Student: The target is maleylacetoacetate isomerase: MQAGKPVLYSYFRSSCSWRVRIALALKGIDYDILPISLIKDGGQQFTKEFKTLNPMSQVPTLKIDGIILTQSLAIIEYLEETRPTPVRLLPQDPKKRAHVRMISDLIASGIQPLQNLSVLKKVGQETQLAWAQAVINSGFGALEHVLQSTAGKYCVGNEISMADLCLVPQVANAERFKVDLSSYPTINRINKTLLTMEAFQVSHPSRQPDTPPEFQA

The starting binder is this nanobody: DVQLVESGGGLVQPGGSLRLSCAYSGSFTVFDKIDWYRQAPGKERELVAGIANFDYGKADSTNYADSVKGRFTISRDSAKNTVYLQMNSLKPEDTAVYYCNAQFDLEDDRLDYWGQGTQVTVSS

Predicted structure:
């Protein structure tokens, strides 16, 4: 076995895994994907083998540089600190960098976890879709407002950042829950711009090794 | 309360046609994938046809079991929350209970619902 290549434990449809796949693509890092089906066999994240790697039983999990990392934002910041080229994902200006983290955390802590099926199953069958839509609309309403002062071509100014890597997967979740993006024109514009970039295309859930045939691009 | 209700089954002569409907209703109706399965007596349930609603900006995709390709067509009317299975050139081996299955996958789990089924019988 050849040591050296990073290994990403990923589920094709995981928005958190997608954030990391975008980061790896933008940084030009060659890596292997080990698919983890969150559905097959009662959830492969619960196997003894995977729990040894990640006791939280979650994707993404990245094995890199002799360590094992979890939490998508922590993984992206590690990649930023250790692989600063060819693309930086955090601005050098501390104020812009704070805005990047603020937007990233708004999505990663304030929207995405609250619309997960584990939460939806707890709020009662009658309210699942409405709850997911309400969480996304509330978060996107706040985010659209923040973007009025931070946005340029991307979420913060004219250079791509970690905030953009969080945005695109969350817009995809919004579309799956049939949230009307016409209410969020800045979010919608930035998302469309980002989806034209190769890194977002090759990392897309429709183009992963574990993408089922019916969802392949 | 989510419900899937199949209809349109019945008795038909070989070579005939039927159209099955799967109407889904309730508080959750944004499914990624809706499949038709069938189960003949003494056999395991098998996939017949599927339609996937891929919201990543792509048109729906369809798939079919080899045994029904060219004879069966799956389609969707999203405004009516209904999926159809048009079954042409029916054969005795198509006799089964036909079930509708609807799925919504997200990164941590899956919603998965089944209808009660509708009987299709192909005989002289």
């Amino acid at each position: 076995m050849q040591a050296g290549k990073p290994v990403l434990y990923s589920y094709f449809r995981s928005s958190c895994s997608w954030r990391v796949r975008i980061a790896l693509a933008l940084k030009g890092i060659d890596y292997d994907i080990l698919p983890i089906s969150l559905i097959k066999d009662g959830g492969q994240q619960f196997t003894k083998e995977f729990k040894t790697l990640n006791p939280m039983s979650q994707v993404p999990t990245l094995k890199i540089d002799g360590i094992i990392l979890t939490q998508s934002l922590a993984i992206i910041e590690y990649l930023e600190e250790t692989r600063p080229t060819p693309v930086r994902l955090l601005p050098q200006d501390p104020k812009k960098r704070a805005h990047v983290r603020m937007i990233s955390d708004l999505i990663a802590s304030g929207i995405q976890p609250l619309q997960n099926l584990s939460v939806l199953k707890k709020v009662g069958q009658e309210t699942q879709l409405a709850w997911a839509q309400a969480v996304i609309n509330s978060g996107f309403g706040a985010l659209e407002h923040v973007l009025q002062s931070t946005a340029g071509k991307y979420c913060v100014g004219n250079e791509i950042s970690m905030a953009d890597l969080c945005l695109v997967p969350q817009v995809a979740n919004a579309e799956r829950f049939k949230v009307d993006l016409s209410s969020y024109p800045t979010i919608n514009r930035i998302n469309k711009t980002l989806l034209t970039m190769e890194a977002f295309q090759v990392s897309h859930p429709s183009r992963q090794p574990d993408t089922p045939p019916e969802f392949q691009a | 309360d989510v419900q899937l209700v199949e209809s349109g089954g019945g008795l038909v002569q070989p070579g005939g046609s039927l159209r099955l409907s799967c109407a889904y209703s309730g508080s959750f109706t944004v499914f990624d994938k809706i499949d038709w399965y069938r189960q003949a007596p003494g056999k395991e349930r098998e996939l017949v046809a599927g339609i996937a609603n891929f919201d990543y900006g792509k048109a729906d995709s369809t798939n079919y079991a080899d045994s029904v390709k060219g004879r069966f067509t799956i389609s969707r009317d999203s405004a009516k929350n209904t999926v159809y299975l048009q079954m042409n050139s029916l054969k005795p081996e198509d006799t089964a209970v036909y079930y509708c299955n609807a799925q919504f996958d997200l990164e941590d789990d899956r919603l998965d619902y089944w209808g009660q089924g509708t009987q299709v019988t192909v005989s002289s």

Tutor: Every structure here is a computed model, and every binding outcome a prediction rather than a measurement.

Student: In the first trial, which way does binding move with the binder substitutions D55→E/K58→L/D105→N?

Tutor: Predicted binding deteriorates sharply. Positions 55 and 58 have no stable target contact before or after. N105 keeps a backbone hydrogen bond to target R176 but leaves target R13. Removing a negative charge beside that arginine may hurt, though the three substitutions can't be separated.

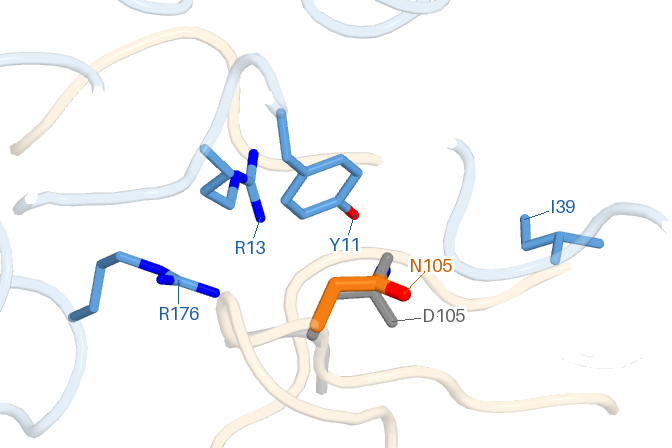
D105→N near target R13 and R176, with the old side chain gray, the new one orange and target residues blue. In every panel, a dashed line is a polar contact in that particular model; the text counts only contacts that most of the models share.

Student: What would you expect from F54→D/D105→T/D109→A?

Tutor: Expect weaker binding. D54 gains a salt bridge and T105 a hydrogen bond, both to target R13. However, position 54 leaves target H204, and A109 cannot keep the salt bridge to target K121. The losses may outweigh the gains.

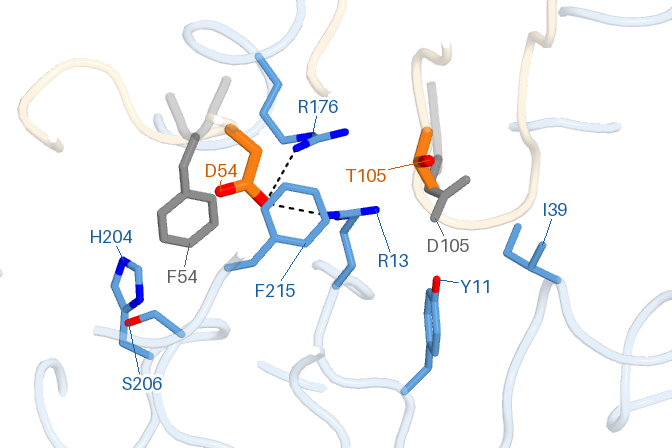
D105→T and F54→D with target R13, I39, H204 and F215.

Student: Could E107→L boost binding?

Tutor: No, it is predicted to reduce binding greatly. The glutamate hydrogen-bonds to target S14, S15 and Q112, and to the backbone of S15 and C16. Leucine rests against target S14 and L38 but makes none of those bonds, which probably explains the drop.

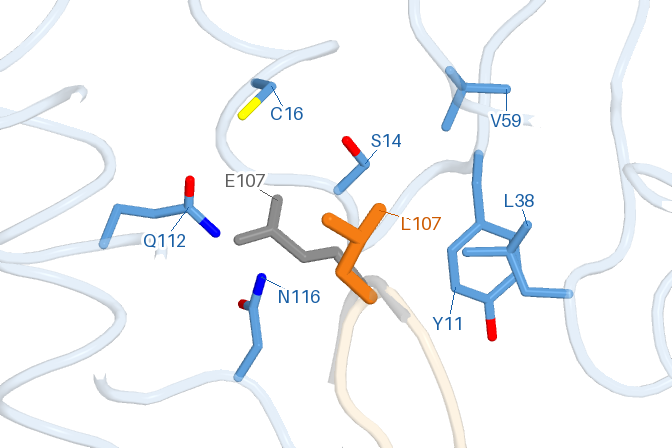
E107→L among target S14, C16, L38 and Q112.

Student: Does E107→Y leave binding unchanged?

Tutor: No, predicted binding goes down. Tyrosine hydrogen-bonds to target Q112 and N116, perhaps why it suffers less than leucine. It still loses the bonds around target S15 and C16, where a helix begins and exposed backbone amides would suit a carboxylate.

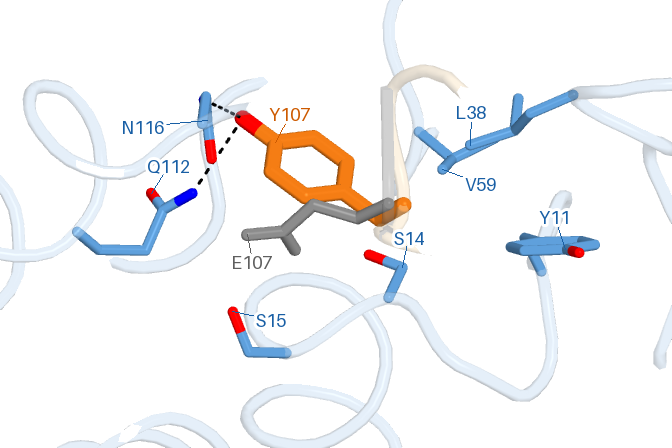
E107→Y with target S14, S15, Q112 and N116.

Student: Which direction does F54→L/D55→Y/R110→Y take?

Tutor: Modeled binding improves, so this replaces the starting design as the baseline. Where D55 has no lasting contact, Y55 lies against target A172, R176 and H204. L54 keeps target F215 and trades H204 for R13 and S206, while Y110 keeps target I39 and K121 and adds G42. The surface newly covered by Y55 is a plausible contributor, but no substitution is isolated.

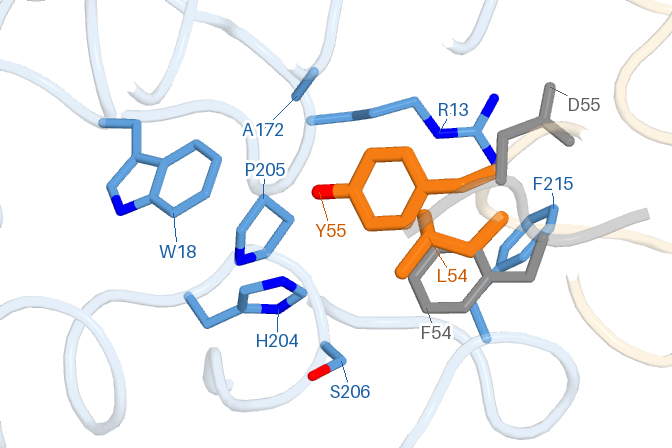
F54→L and D55→Y with target R13, A172, H204 and F215.

Student: What should I expect from adding N53→R?

Tutor: Expect stronger binding, and R53 joins the baseline. Asparagine only grazes target F215, and arginine only grazes target R13 and F215, while binder L54 loses target R13 and S206. These contacts don't explain the gain.

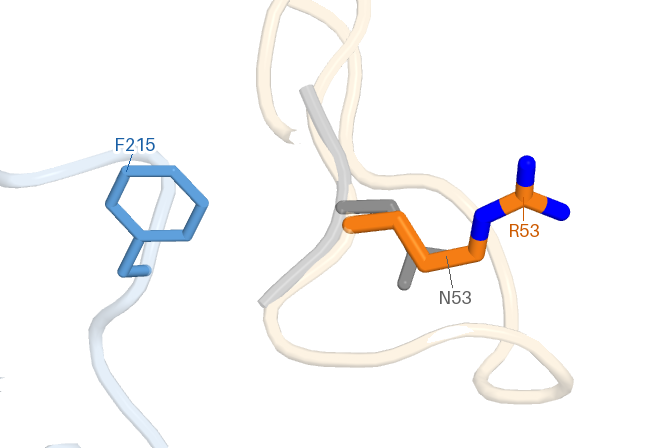
N53→R beside target F215.

Student: Could Y110→A strengthen binding?

Tutor: No, the prediction is weaker binding. Alanine preserves the backbone hydrogen bond to target K121 but loses target I39 and G42, suggesting that the side chain needs to reach that loop.

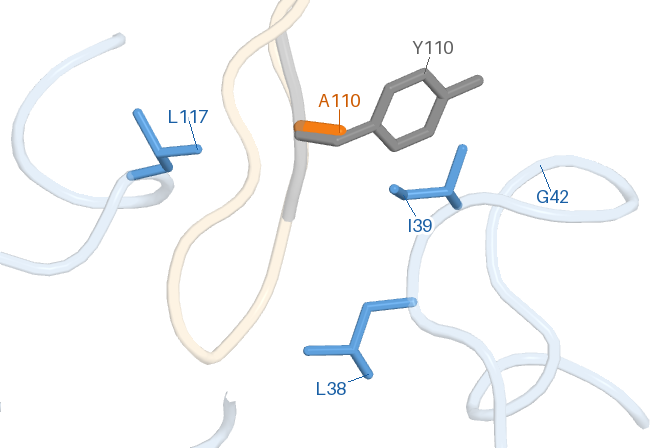
Y110→A near target L38, I39 and G42.

Student: Does binding stay the same with Y110→N?

Tutor: Yes, it is predicted to stay about level, and the baseline keeps Y110. Asparagine retains target I39 and K121, loses G42, and adds a hydrogen bond to the backbone of target L38. Reaching the loop apparently matters more than having a ring.

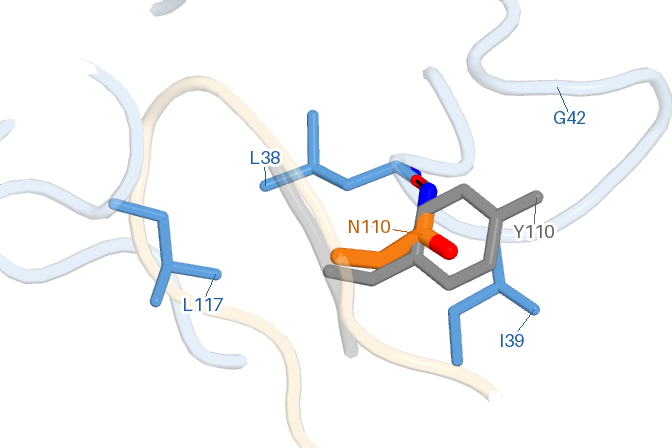
Y110→N near target L38, I39 and G42.

Student: Which way does binding go with F28→D?

Tutor: Computed binding deteriorates. The phenylalanine sits against target F177, whereas aspartate merely brushes target L129. A charged group is probably a poor match for this hydrophobic patch.

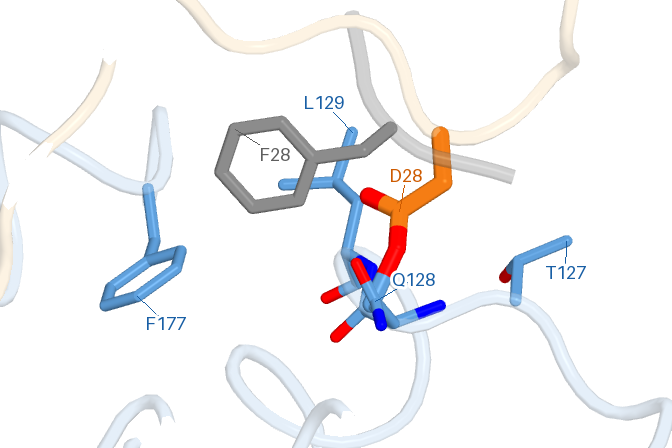
F28→D with target Q128, L129 and F177.

Student: What would you expect with L106→W?

Tutor: Expect weaker binding. Tryptophan keeps leucine's contacts with target Q115, N116, L117 and F177, and adds N173 and R176. But next door, binder E107 loses its hydrogen bond to the target C16 backbone, and binder D108 its bond to target Q45. The larger ring may gain contact at its neighbors' expense.

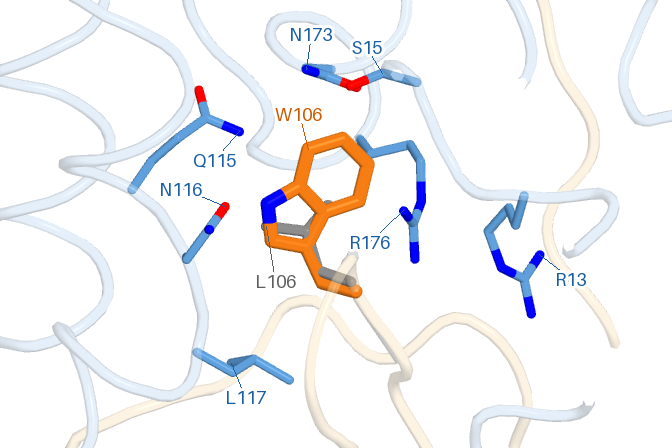
L106→W among target Q115, L117, N173 and R176.

Student: Could A52→Y/L106→V/D108→H improve binding?

Tutor: No, it is expected to reduce binding. Y52 touches target E214 and F215, as alanine does, and the shorter V106 loses target Q115 and N116. H108 meets target Q58 but gives up aspartate's hydrogen bonds to target L117 and S118. That is another helix start suited to a carboxylate, although the blame may be shared.

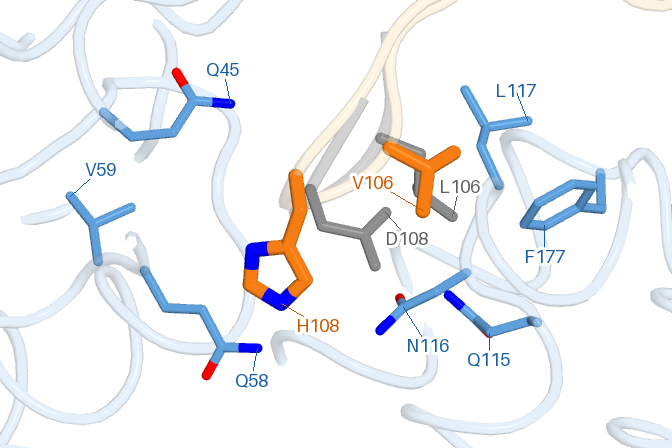
D108→H and L106→V with target Q58, Q115, N116 and L117.

Student: Does F28→I/T29→S/L106→Y leave binding unchanged?

Tutor: Yes, roughly, in the prediction, so the baseline stays. I28 touches target Q128 instead of F177, and position 29 still only skims target L129. Y106 adds hydrogen bonds to target Q112, Q115 and N173, while binder E107 loses target C16 and N116. Gains and losses may cancel.

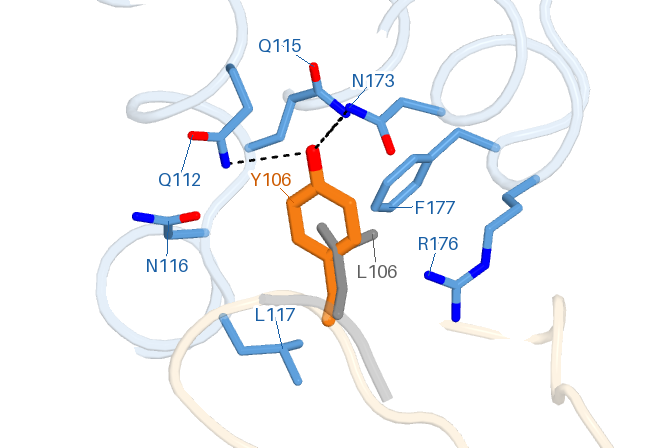
L106→Y among target Q112, Q115, N173 and F177.

Student: How does binding shift with Y56→P/L106→F/E107→D?

Tutor: It deteriorates in the model. P56 gains contact with target E175 and R176 but loses a hydrogen bond to K178, and F106 adds target N173. D107 bonds to target S15 and Q112 but no longer to S14 or C16. Aspartate may be too short despite its charge, though this trial doesn't isolate it.

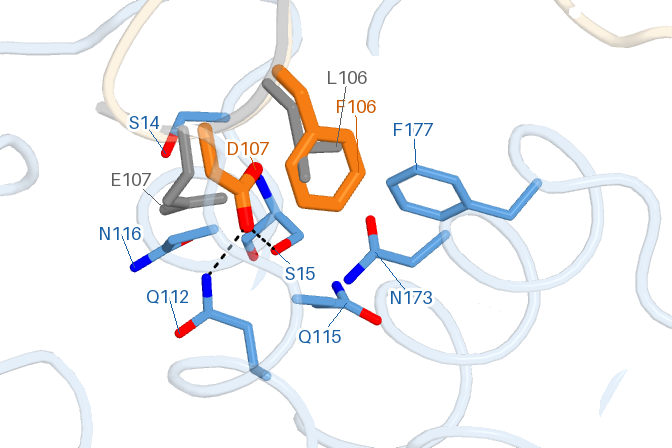
E107→D and L106→F with target S14, S15, Q112 and N173.

Student: What do you expect of T29→V/L54→Y/Y56→N?

Tutor: Expect weaker binding. Position 29 remains at the fringe of target L129. Y54 only brushes target F215, Q216 and A217, and N56 exchanges target K178 for a faint touch on E175. Losing leucine's firmer contact with target F215 is one possible cause.

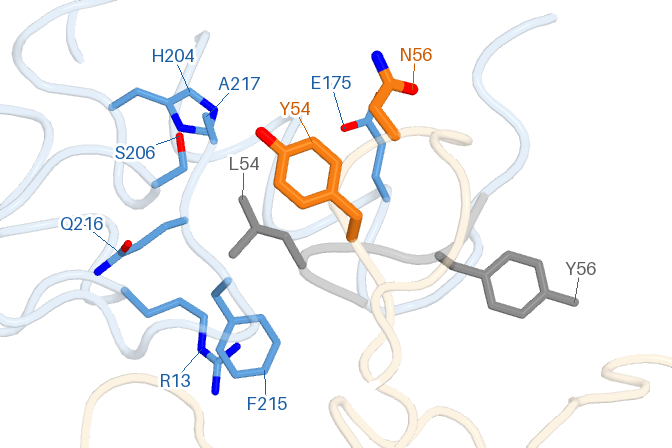
L54→Y and Y56→N with target E175, F215, Q216 and A217.

Student: Could Y56→S boost binding?

Tutor: Yes, it is predicted to, and S56 enters the baseline. Serine gives up tyrosine's hydrogen bond to target K178 and scarcely reaches E175, so its own contacts don't explain the gain. Binder K33 now rests on target F215, and binder D105 on target R13, so the benefit may be indirect.

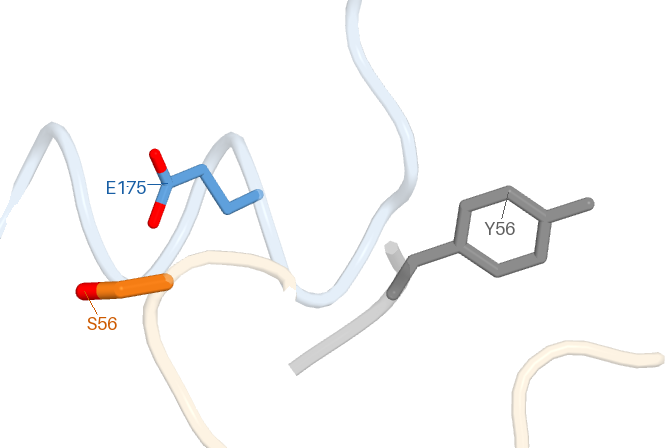
Y56→S near target E175, with the old binder laid onto the new pose.

Student: Which design comes out best overall?

Tutor: The one carrying N53→R/F54→L/D55→Y/Y56→S/R110→Y, which has a confidently modeled interface and is predicted to bind far better than the start: DVQLVESGGGLVQPGGSLRLSCAYSGSFTVFDKIDWYRQAPGKERELVAGIARLYSGKADSTNYADSVKGRFTISRDSAKNTVYLQMNSLKPEDTAVYYCNAQFDLEDDYLDYWGQGTQVTVSS

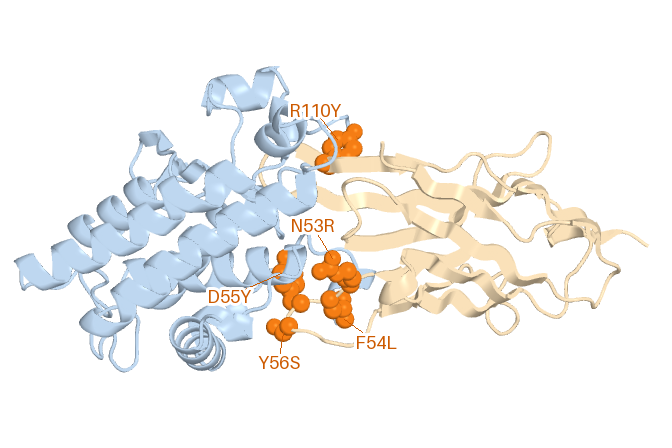
The final complex, with the target pale blue, the binder pale orange and side chains that differ from the start as orange spheres.

Student: So what does this target want from a binder?

Tutor: The predictions favor an acidic CDR3 loop. The clearest case is binder E107, hydrogen-bonded to target S14, S15 and C16. Binder D105 pairs with target R13, D108 with target L117 and S118, and D109 with target K121, though these three change only in combined trials.

Around them, the predictions favor nonpolar contact: binder F28 and the moderately sized L106 against target F177, and a side chain at 110 that reaches target I39. In CDR2 they favor L54 on target F215 together with Y55 against target A172 and H204, serine at 56, and R53, which in the final model hydrogen-bonds to the backbone of target E175 and R176.

They disfavor replacing glutamate at 107, aspartate at 28, tryptophan at 106 and alanine at 110. Extra contacts seem not to help when they cost the hydrogen bonds made by binder E107 and D108.